The target was dynein light chain from Tylenchoidea, with the sequence: MPNIDTRDDRKINEAEIFYFSTKMEADLGQICNLACKALQLNKTEWEIAKYLKMTLEEKIPPKWDVIVGKAFGAFITVDARNFMHFKIGRTYFVLHKL

The starting antibody Fv, its heavy chain (HC) and light chain (LC) each numbered sequentially, was: VH: EVQLVESGGGLIQPGGSLRLSCSASEFTLSDYLMTWVRQAPGKGLEWVSIINVGGDTSYADSVKGRFSISRDDSRNTLYLQMNSLRAEDTAVYYCARAELGDDDLYISLPIDIWGQGTMVTVSS VL: QSALTQPPSASGSPGQSVTISCTGTRSDVGKSGYVSWYQQHPGKAPKLIISEDSKRPSGVPARFSGSKSGNRASLTVSGLQTEDEADYYCSSYSFLEMLVVFGTGTKVTVL

Here is the predicted structure of the unmutated complex.
């Protein structure tokens, strides 16, 4: 299972990554950090997803779809070259960059 | 203008209970991480407890199982319930507001607004 | 629980510079995130003076600066003034555990 690069001593290596597109490798640390912030700053899964979508679109444009939850199934059509699936603690994230 | 005001401190015997309150003015308390920090007379700062926006809580080992942090969103008030008090819990208790830092790659938690504190004395 | 180690005291004459170190008890604390610094005058609540290792909040004089190298953070007070005599604390945050750690504290004396 791929891990976040921990060689940067200011990164937080909190995510368990199930899948990421190699195209996104340079952004993994930033994406996981923004997801951590989304978890600490929001009350509901919908608010977490909205926060993460909006901050990703500002910092890593252009557009993102974000699914967040503790338990869900997803059967979606996405470009695998722009897709990431991970969890932080007990919360699962599915991200797709358009 | 933006401020926190603690109340509920006082003198209590060992084994007793006390509830501290912290009222927030000019901001919505539940939109921030909120923390309690204490300082025994002549000593340094000691973190006690934190609650995040989602309601998750964490405690220092020295108080875990005895203290409980909570908030009441309708009253814009933070609480610290202190049970089974001991002499070493004697301190000024500060209520404080924190928010996550702005950096994209690293996490920080600056504590930017502090109350003036309320004194808790645990003595026979 | 981890602690951040600071020298117990530091001193300087007006106009000089004083530097305070903040070192993790293990390298993990120094690697995990940013350090914040707080100033506390006697009888007063602490005040945030540096966040994210080196950022000054609005209203904090430019003579306060922070830096970090490895597991050691530093606060420098240049152009030392009598009102800078206070206790100074560093702090860090462990995200997943939601743990806050304060340093042992440094009393700065202006000679």
């Amino acid at each position: 299972m791929p891990n976040i690069d921990t060689r940067d001593d200011r990164k937080i290596n909190e995510a368990e990554i199930f899948y990421f597109s190699t195209k996104m490798e340079a952004d993994l640390g930033q994406i996981c950090n923004l997801a951590c912030k989304a978890l600490q700053l929001n009350k509901t899964e919908w608010e977490i997803a909205k926060y993460l979508k909006m901050t990703l679109e500002e910092k890593i444009p252009p557009k993102w779809d974000v699914i967040v939850g503790k338990a869900f199934g997803a059967f979606i059509t996405v470009d695998a070259r722009n897709f990431m699936h991970f969890k932080i603690g007990r919360t699962y994230f599915v991200l797709h960059k358009l | 203008e933006v401020q926190l005001v603690e109340s509920g401190g006082g003198l209590i015997q060992p084994g007793g209970s006390l509830r501290l309150s912290c009222s927030a003015s000019e901001f919505t308390l539940s939109d921030y991480l909120m923390t309690w920090v204490r300082q025994a007379p002549g000593k340094g700062l000691e973190w006690v407890s934190i609650i995040n926006v989602g309601g998750d809580t964490s405690y220092a080992d020295s108080v875990k199982g005895r203290f409980s942090i909570s908030r009441d969103d309708s009253r814009n008030t933070l609480y610290l319930q202190m049970n089974s008090l001991r002499a070493e819990d004697t301190a000024v208790y500060y209520c404080a507001r924190a928010e996550l830092g702005d950096d994209d790659l690293y996490i920080s938690l600056p504590i930017d607004i502090w109350g003036q504190g309320t004194m808790v004395t645990v003595s026979s | 629980q981890s602690a951040l180690t600071q020298p117990p005291s530091a001193s300087g004459s007006p106009g000089q510079s004083v530097t305070i170190s903040c070192t993790g008890t293990r390298s993990d604390v120094g690697k995990s995130g940013y350090v914040s610094w707080y100033q506390q005058h006697p009888g007063k609540a602490p005040k945030l003076i540096i966040s994210e290792d080196s950022k000054r909040p609005s209203g904090v004089p430019a003579r306060f600066s922070g830096s970090k190298s490895g597991n050691r953070a530093s606060l420098t007070v240049s152009g030392l003034q009598t009102e800078d005599e206070a206790d100074y604390y560093c702090s860090s945050y462990s995200f997943l555990e939601m743990l806050v750690v304060f340093g042992t504290g440094t009393k700065v004396t202006v000679l």

All structures and binding effects described here were predicted by computation, and none is an experimental finding.

Bearing HC L33F + LC V29T + LC S94N, the first design was predicted to bind about as strongly as the starting antibody, which remained the baseline. In CDR-H1, HC L33 had only grazed target Q40 and L41, whereas the larger phenylalanine packed against Q40 in a shifted pose. Neither LC position made steady contact before or after.

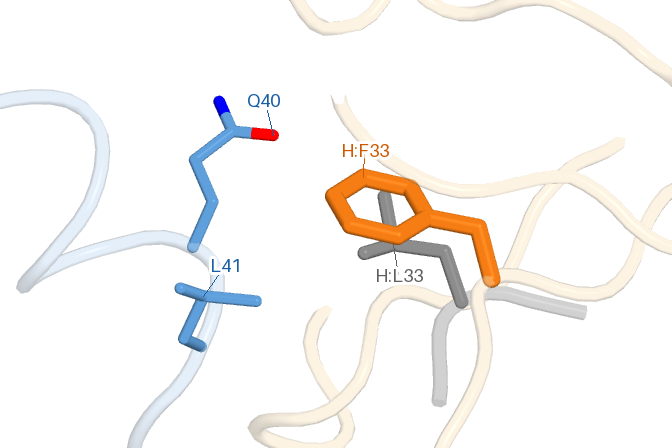
HC L33F beside target Q40 and L41, with the old side chain in gray, the new one in orange and target residues in blue. These views use one predicted model apiece and draw its polar contacts as dashes; the discussion ignores those that don't recur across predictions.

The predicted verdict on HC G101D + HC D102W + HC Y106K was much weaker binding. In CDR-H3, HC G101 had made a backbone hydrogen bond to target K37, HC D102 had brushed the same lysine, and HC Y106 had rested on target R10 and K11. No reliable pose emerged. A lysine facing basic residues may have been repelled, but the swaps could not be separated.

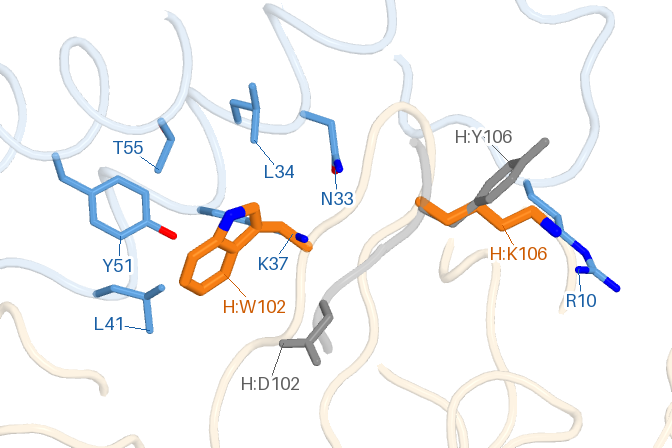
HC Y106K and HC D102W laid onto the earlier pose, with target residues including R10, N33 and K37.

For predicted binding, HC D104H + HC L105I + LC K31Y was detrimental. HC D104 had formed a salt bridge with target K59 and hydrogen bonds to Q30 and N33, HC L105 had packed on target Q30, and LC K31 had been peripheral. The new complex could not be placed with confidence, although losing the carboxylate that paired with the lysine was a plausible cost.

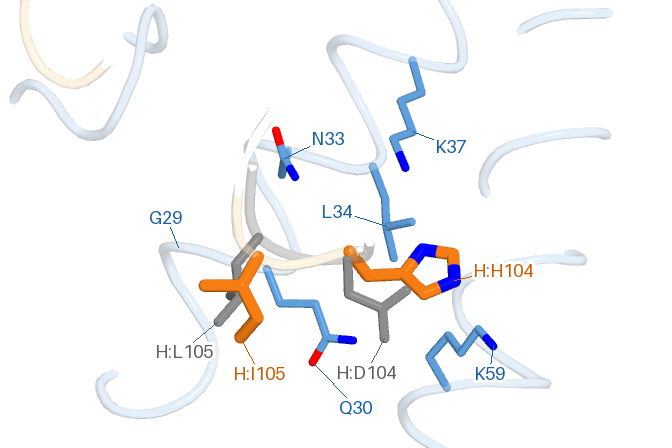
HC D104H and HC L105I with target residues including Q30, N33 and K59.

Per the model, HC G101S + HC D104F + HC L105V + LC Y93M probably lowered affinity. This design again removed the acid facing target K59 and altered the residues that met K37 and Q30. It also gave up the hydrogen bond from LC Y93, in CDR-L3, to target Q40, which methionine is poorly suited to replace. Without a trustworthy pose, no single swap could be blamed.

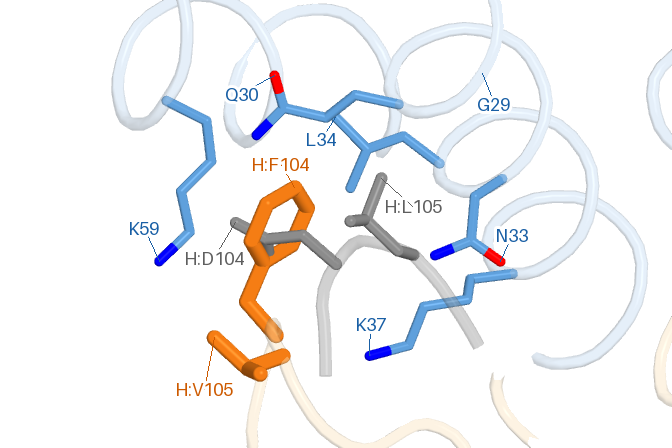
HC D104F and HC L105V with target residues including Q30, K37 and K59.

Bearing LC S94D alone, the binder was predicted to bind more strongly, and this design became the baseline. Neither serine nor aspartate at this CDR-L3 position touched the target steadily. Elsewhere, HC N52 began to pack on target Q40, while HC D103 lost its backbone hydrogen bond to target N33. These contacts did not readily explain the gain, which may have been indirect.

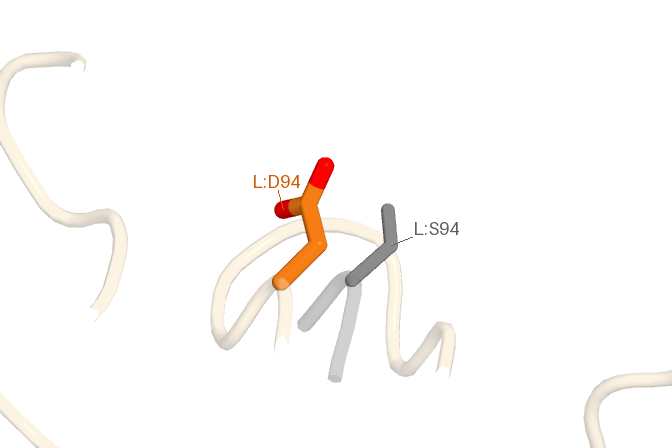
LC S94D, with no target residue close enough to be drawn.

With HC L33F as the only swap, the computed verdict was weaker binding. As before, phenylalanine packed on target Q40 where leucine had made only glancing contact with Q40 and L41. The contacts gave no reason for the decline, but showed that added packing need not mean a better design.

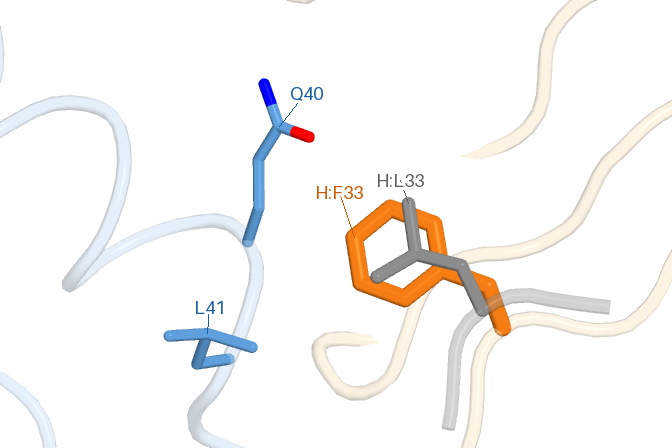
HC L33F next to target Q40 and L41.

For modelled binding, HC N52S + HC G101S + HC D102T was unfavorable. Serine at HC 52, in CDR-H2, still packed on target Q40, and serine at HC 101 kept the backbone hydrogen bond to target K37, with which HC T102 now also bonded. LC E97 came against target E14, and HC I107 lost contact with target N33. These small changes did not clearly account for the result.

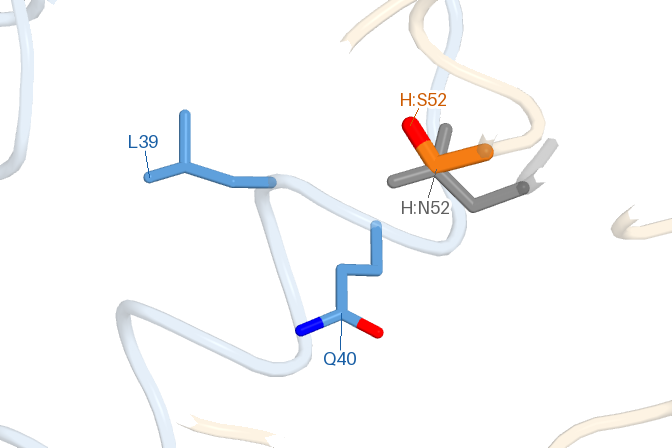
HC N52S with target L39 and Q40.

According to the model, HC S30Y + HC G101E + HC I107Y + LC L96N sharply lowered affinity. HC S30 had hydrogen-bonded to target K43, HC G101 and HC I107 had both met target K37, and LC L96 had packed on target E14 and C36. No dependable pose was found, perhaps because the swaps added bulk or polarity at several contact points at once.

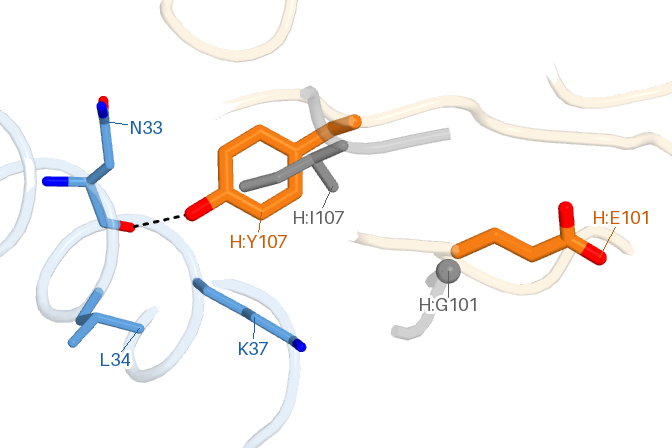
HC I107Y and HC G101E with target N33, L34 and K37.

Carrying HC D56G + HC L100D + HC L105D, the binder was predicted to bind far more strongly, and all three swaps entered the baseline. The pose shifted. HC L105 had offered a backbone hydrogen bond to target N33, whereas the aspartate hydrogen-bonded to target Q30 and formed a salt bridge with K59. HC D100 kept the leucine's packing on target L41 but not on K37, and HC 56 stayed clear of the target.

The backbone hydrogen bond to target K37 passed from HC G101 to HC D104 and HC Y106, while HC I107 moved from target N33 to Q40. Extra negative charge in CDR-H3 probably suited this lysine-bearing surface, although no swap was tested alone.

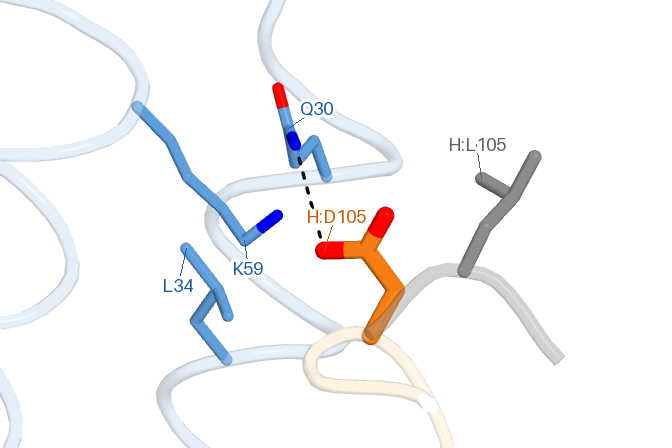
HC L105D with target Q30, L34 and K59, the old binder laid onto the new pose.

The predicted verdict on HC D104E + LC L96N + LC M98S was a loss of affinity. The longer glutamate made a salt bridge with target K59, but it also approached the like-charged E58 and lacked the aspartate's backbone bond to K37. LC L96 had packed on target N13 and C36, and LC M98 on target Q40, whereas their polar replacements hardly reached the surface. Repulsion and lost packing may have outweighed the new ion pair and the contacts gained by HC Y106 and LC F95.

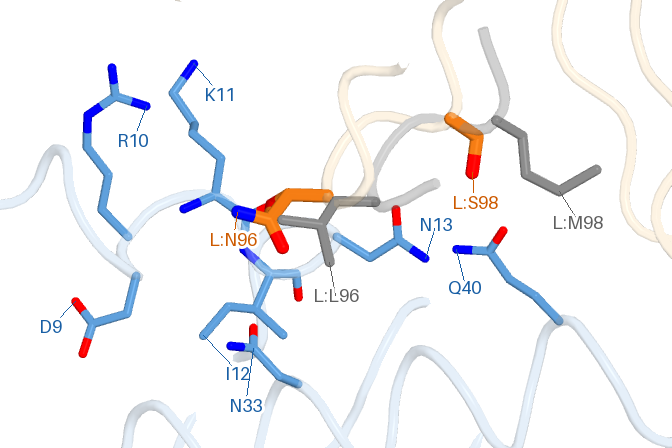
LC L96N and LC M98S with target residues including N13, N33 and Q40.

For predicted binding, HC L33F + HC D103V + HC P110F + LC E97Q was beneficial, and this design became the baseline. HC F33 now packed on both target Q40 and L41, and LC Q97 removed a negative charge that had lain beside target E14. HC V103 gave up a backbone bond to target K37, and HC 110 remained out of contact. Elsewhere, HC D100 gained a salt bridge with target K37, and HC D105 packed on target L34. Since HC L33F had been unfavorable alone, any benefit from it presumably depended on the shifted pose or the accompanying swaps.

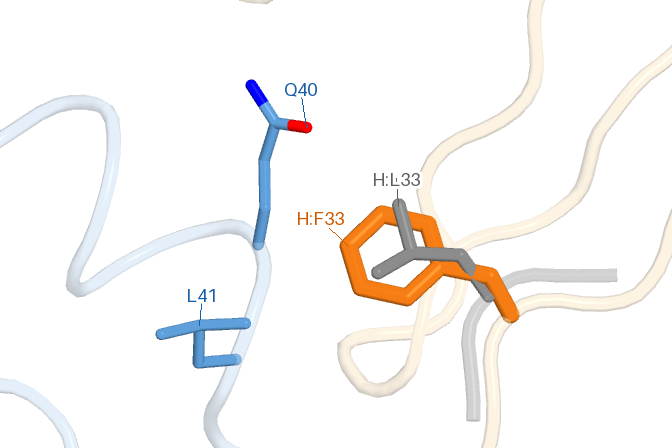
HC L33F against target Q40 and L41.

Per the model, HC I107A greatly reduced affinity. The isoleucine had packed against target K37 and Q40, while alanine made no steady contact. Because this swap stood alone, the loss could be assigned to this position, where a branched nonpolar side chain probably covered the aliphatic portions of those polar residues.

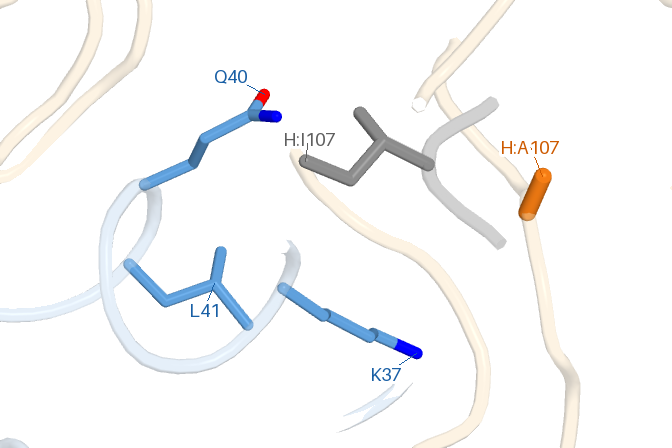
HC I107A with target K37, Q40 and L41.

Bearing HC F33L + HC G56N + HC D105L + LC Q97E, the binder was expected to bind far less strongly. HC L105 still packed on target Q30 and L34 but lost the hydrogen bond to Q30 and the salt bridge with K59, a pairing that HC D104 took over. HC L33 drew back from target Q40 and L41, LC E97 restored the like charge near target E14, and HC N56 made no steady contact. The drop was consistent with the reverted positions mattering as a group.

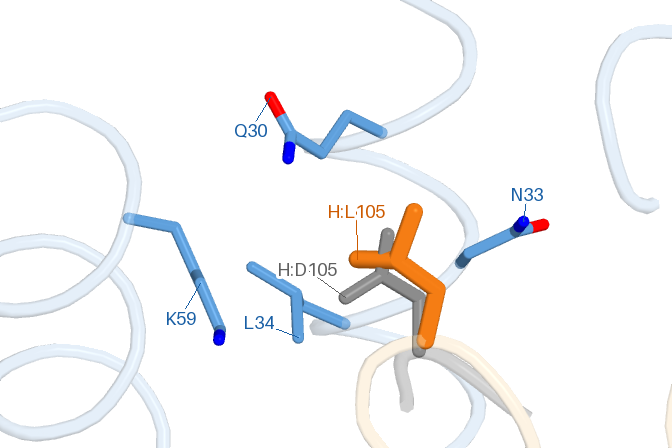
HC D105L with target Q30, N33, L34 and K59.

For HC G54K + HC Y106L + LC F95I, the computed verdict was much poorer binding. HC G54 had lain at the edge of the target's L39 to K43 stretch, and HC Y106 had made a backbone bond to target K37. LC F95 had packed on target N33 and C36 while its backbone bonded to Q40. The pose became uncertain, so the loss of aromatic rings and a new positive charge near target K43 remained only possible causes.

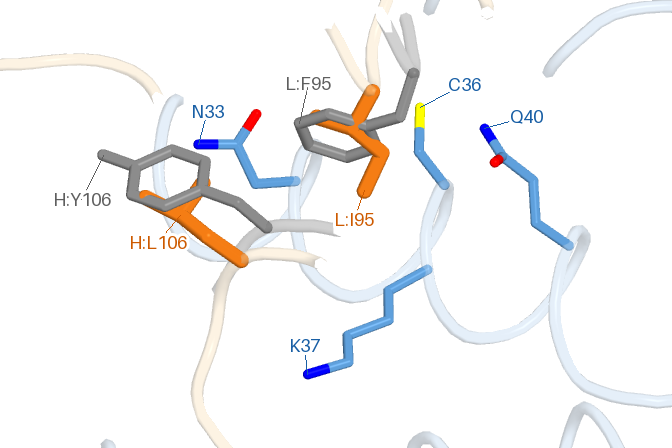
LC F95I and HC Y106L with target N33, C36, K37 and Q40.

For modelled binding, HC S30R + HC D31V + HC F33I was strongly detrimental. HC S30 and HC D31 had held target K43 by a hydrogen bond and a salt bridge, and HC F33 had covered target Q40 and L41. The antibody adopted a different pose, with HC R30 on target M54, HC V31 just reaching target E58, and HC I33 skimming target L41 and Y51. Removing the partners of K43 may have released CDR-H1 from its site.

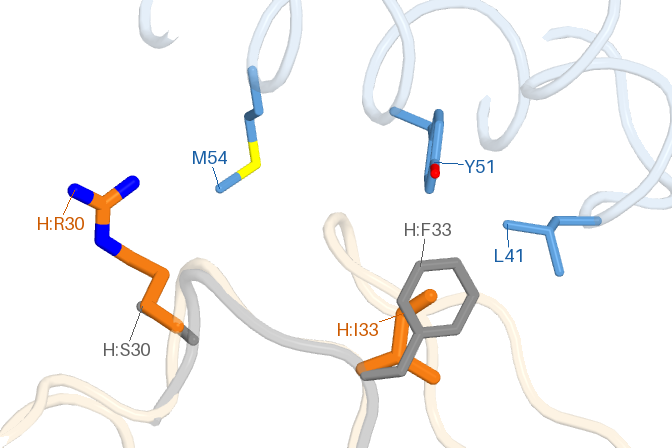
HC F33I and HC S30R with target L41, Y51 and M54, the old binder laid onto the new pose.

The model indicated that HC G54N + HC D104K + HC I107Y lowered affinity substantially. Unlike the glycine, HC N54 hydrogen-bonded to the backbone of target N42 and K43. However, HC K104 moved its backbone bond from target K37 to K59, HC Y107 lost the isoleucine's packing, and HC D105 came away from target Q30 and L34. As with alanine, losing contact at HC 107 was a likely cost, perhaps compounded by a positive charge among the target's lysines.

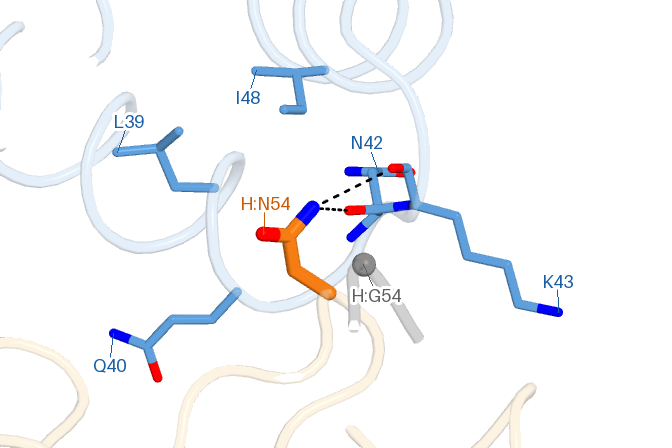
HC G54N with target residues including Q40, N42 and K43.

With HC D31L + HC V53I + HC D104N + HC D105Y, the binder was predicted to bind much less strongly. The pose changed, and although HC N104 kept the backbone bond to target K37, the salt bridges from HC 31 to target K43 and from HC 105 to target K59 disappeared. HC V53 had paired backbone to backbone with target Q40, but the isoleucine lay on target T55, while HC Y105 settled near target D5, N33 and C36. The missing acids had probably helped to orient the antibody.

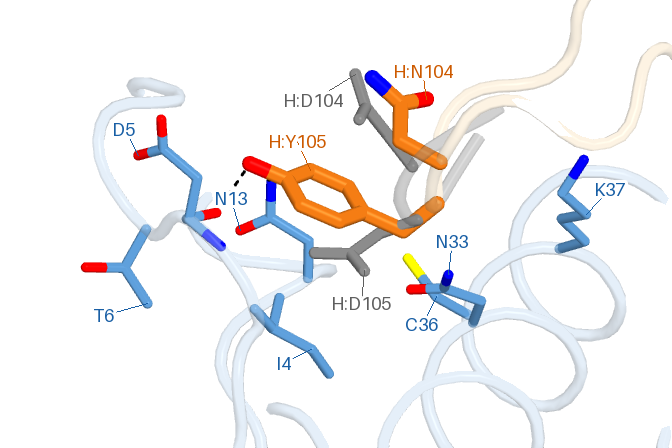
HC D105Y and HC D104N with target residues including D5, N33, C36 and K37, the old binder laid onto the new pose.

The predicted verdict on HC D100K alone was a large loss of affinity. Lysine still packed on target L41, but the salt bridge with K37 was gone, and HC D105 lost its hydrogen bond to target Q30. New packing by HC I107 and LC F95 did not compensate. The likeliest explanation was that a positive charge next to target K37 turned attraction into repulsion.

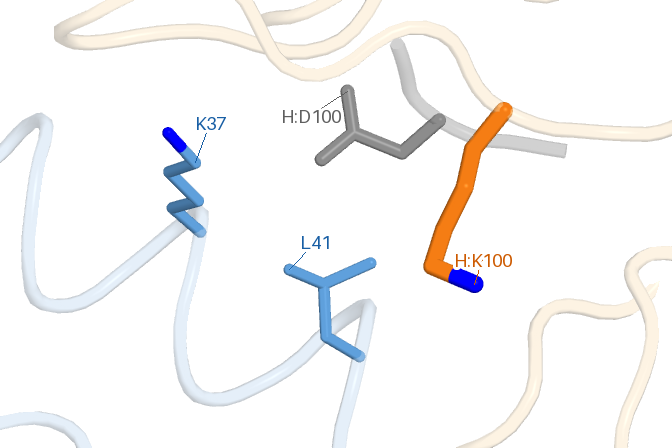
HC D100K with target K37 and L41.

The best design overall carried HC L33F + HC D56G + HC L100D + HC D103V + HC L105D + HC P110F + LC S94D + LC E97Q. It had a confidently modelled interface and was predicted to bind far better than the starting antibody. Its sequence was: VH: EVQLVESGGGLIQPGGSLRLSCSASEFTLSDYFMTWVRQAPGKGLEWVSIINVGGGTSYADSVKGRFSISRDDSRNTLYLQMNSLRAEDTAVYYCARAEDGDVDDYISLFIDIWGQGTMVTVSS VL: QSALTQPPSASGSPGQSVTISCTGTRSDVGKSGYVSWYQQHPGKAPKLIISEDSKRPSGVPARFSGSKSGNRASLTVSGLQTEDEADYYCSSYDFLQMLVVFGTGTKVTVL

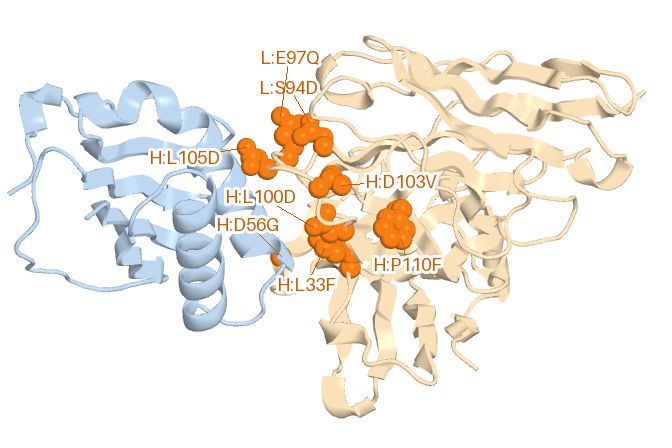
The whole final complex, with the target in pale blue, the binder in pale orange and side chains that differ from the start as orange spheres.

Taken together, the predictions favored acidic residues facing the target's lysines: HC D100 at K37, HC D105 at K59 and Q30, and HC D31, supported by the hydroxyl of HC S30, at K43. They also favored nonpolar packing around target C36, K37, Q40 and L41, supplied by HC I107, HC V53, LC F95, LC L96, LC M98 and, in the final setting, HC F33. Hydrogen bonds completed the interface, with target Q40 held by LC Y93 and the backbones of HC V53 and LC F95, and target K37 by the backbones of HC D104 and HC Y106.

Single swaps argued most clearly for keeping isoleucine's bulk at HC 107 and avoiding a positive charge at HC 100, and they supported aspartate at LC 94 despite its lack of steady contact. More tentatively, the combined swaps argued against tyrosine at HC 107, replacing the aspartates at HC 31, 104 or 105, making LC 96 and 98 polar, and placing acids beside target E14 or E58.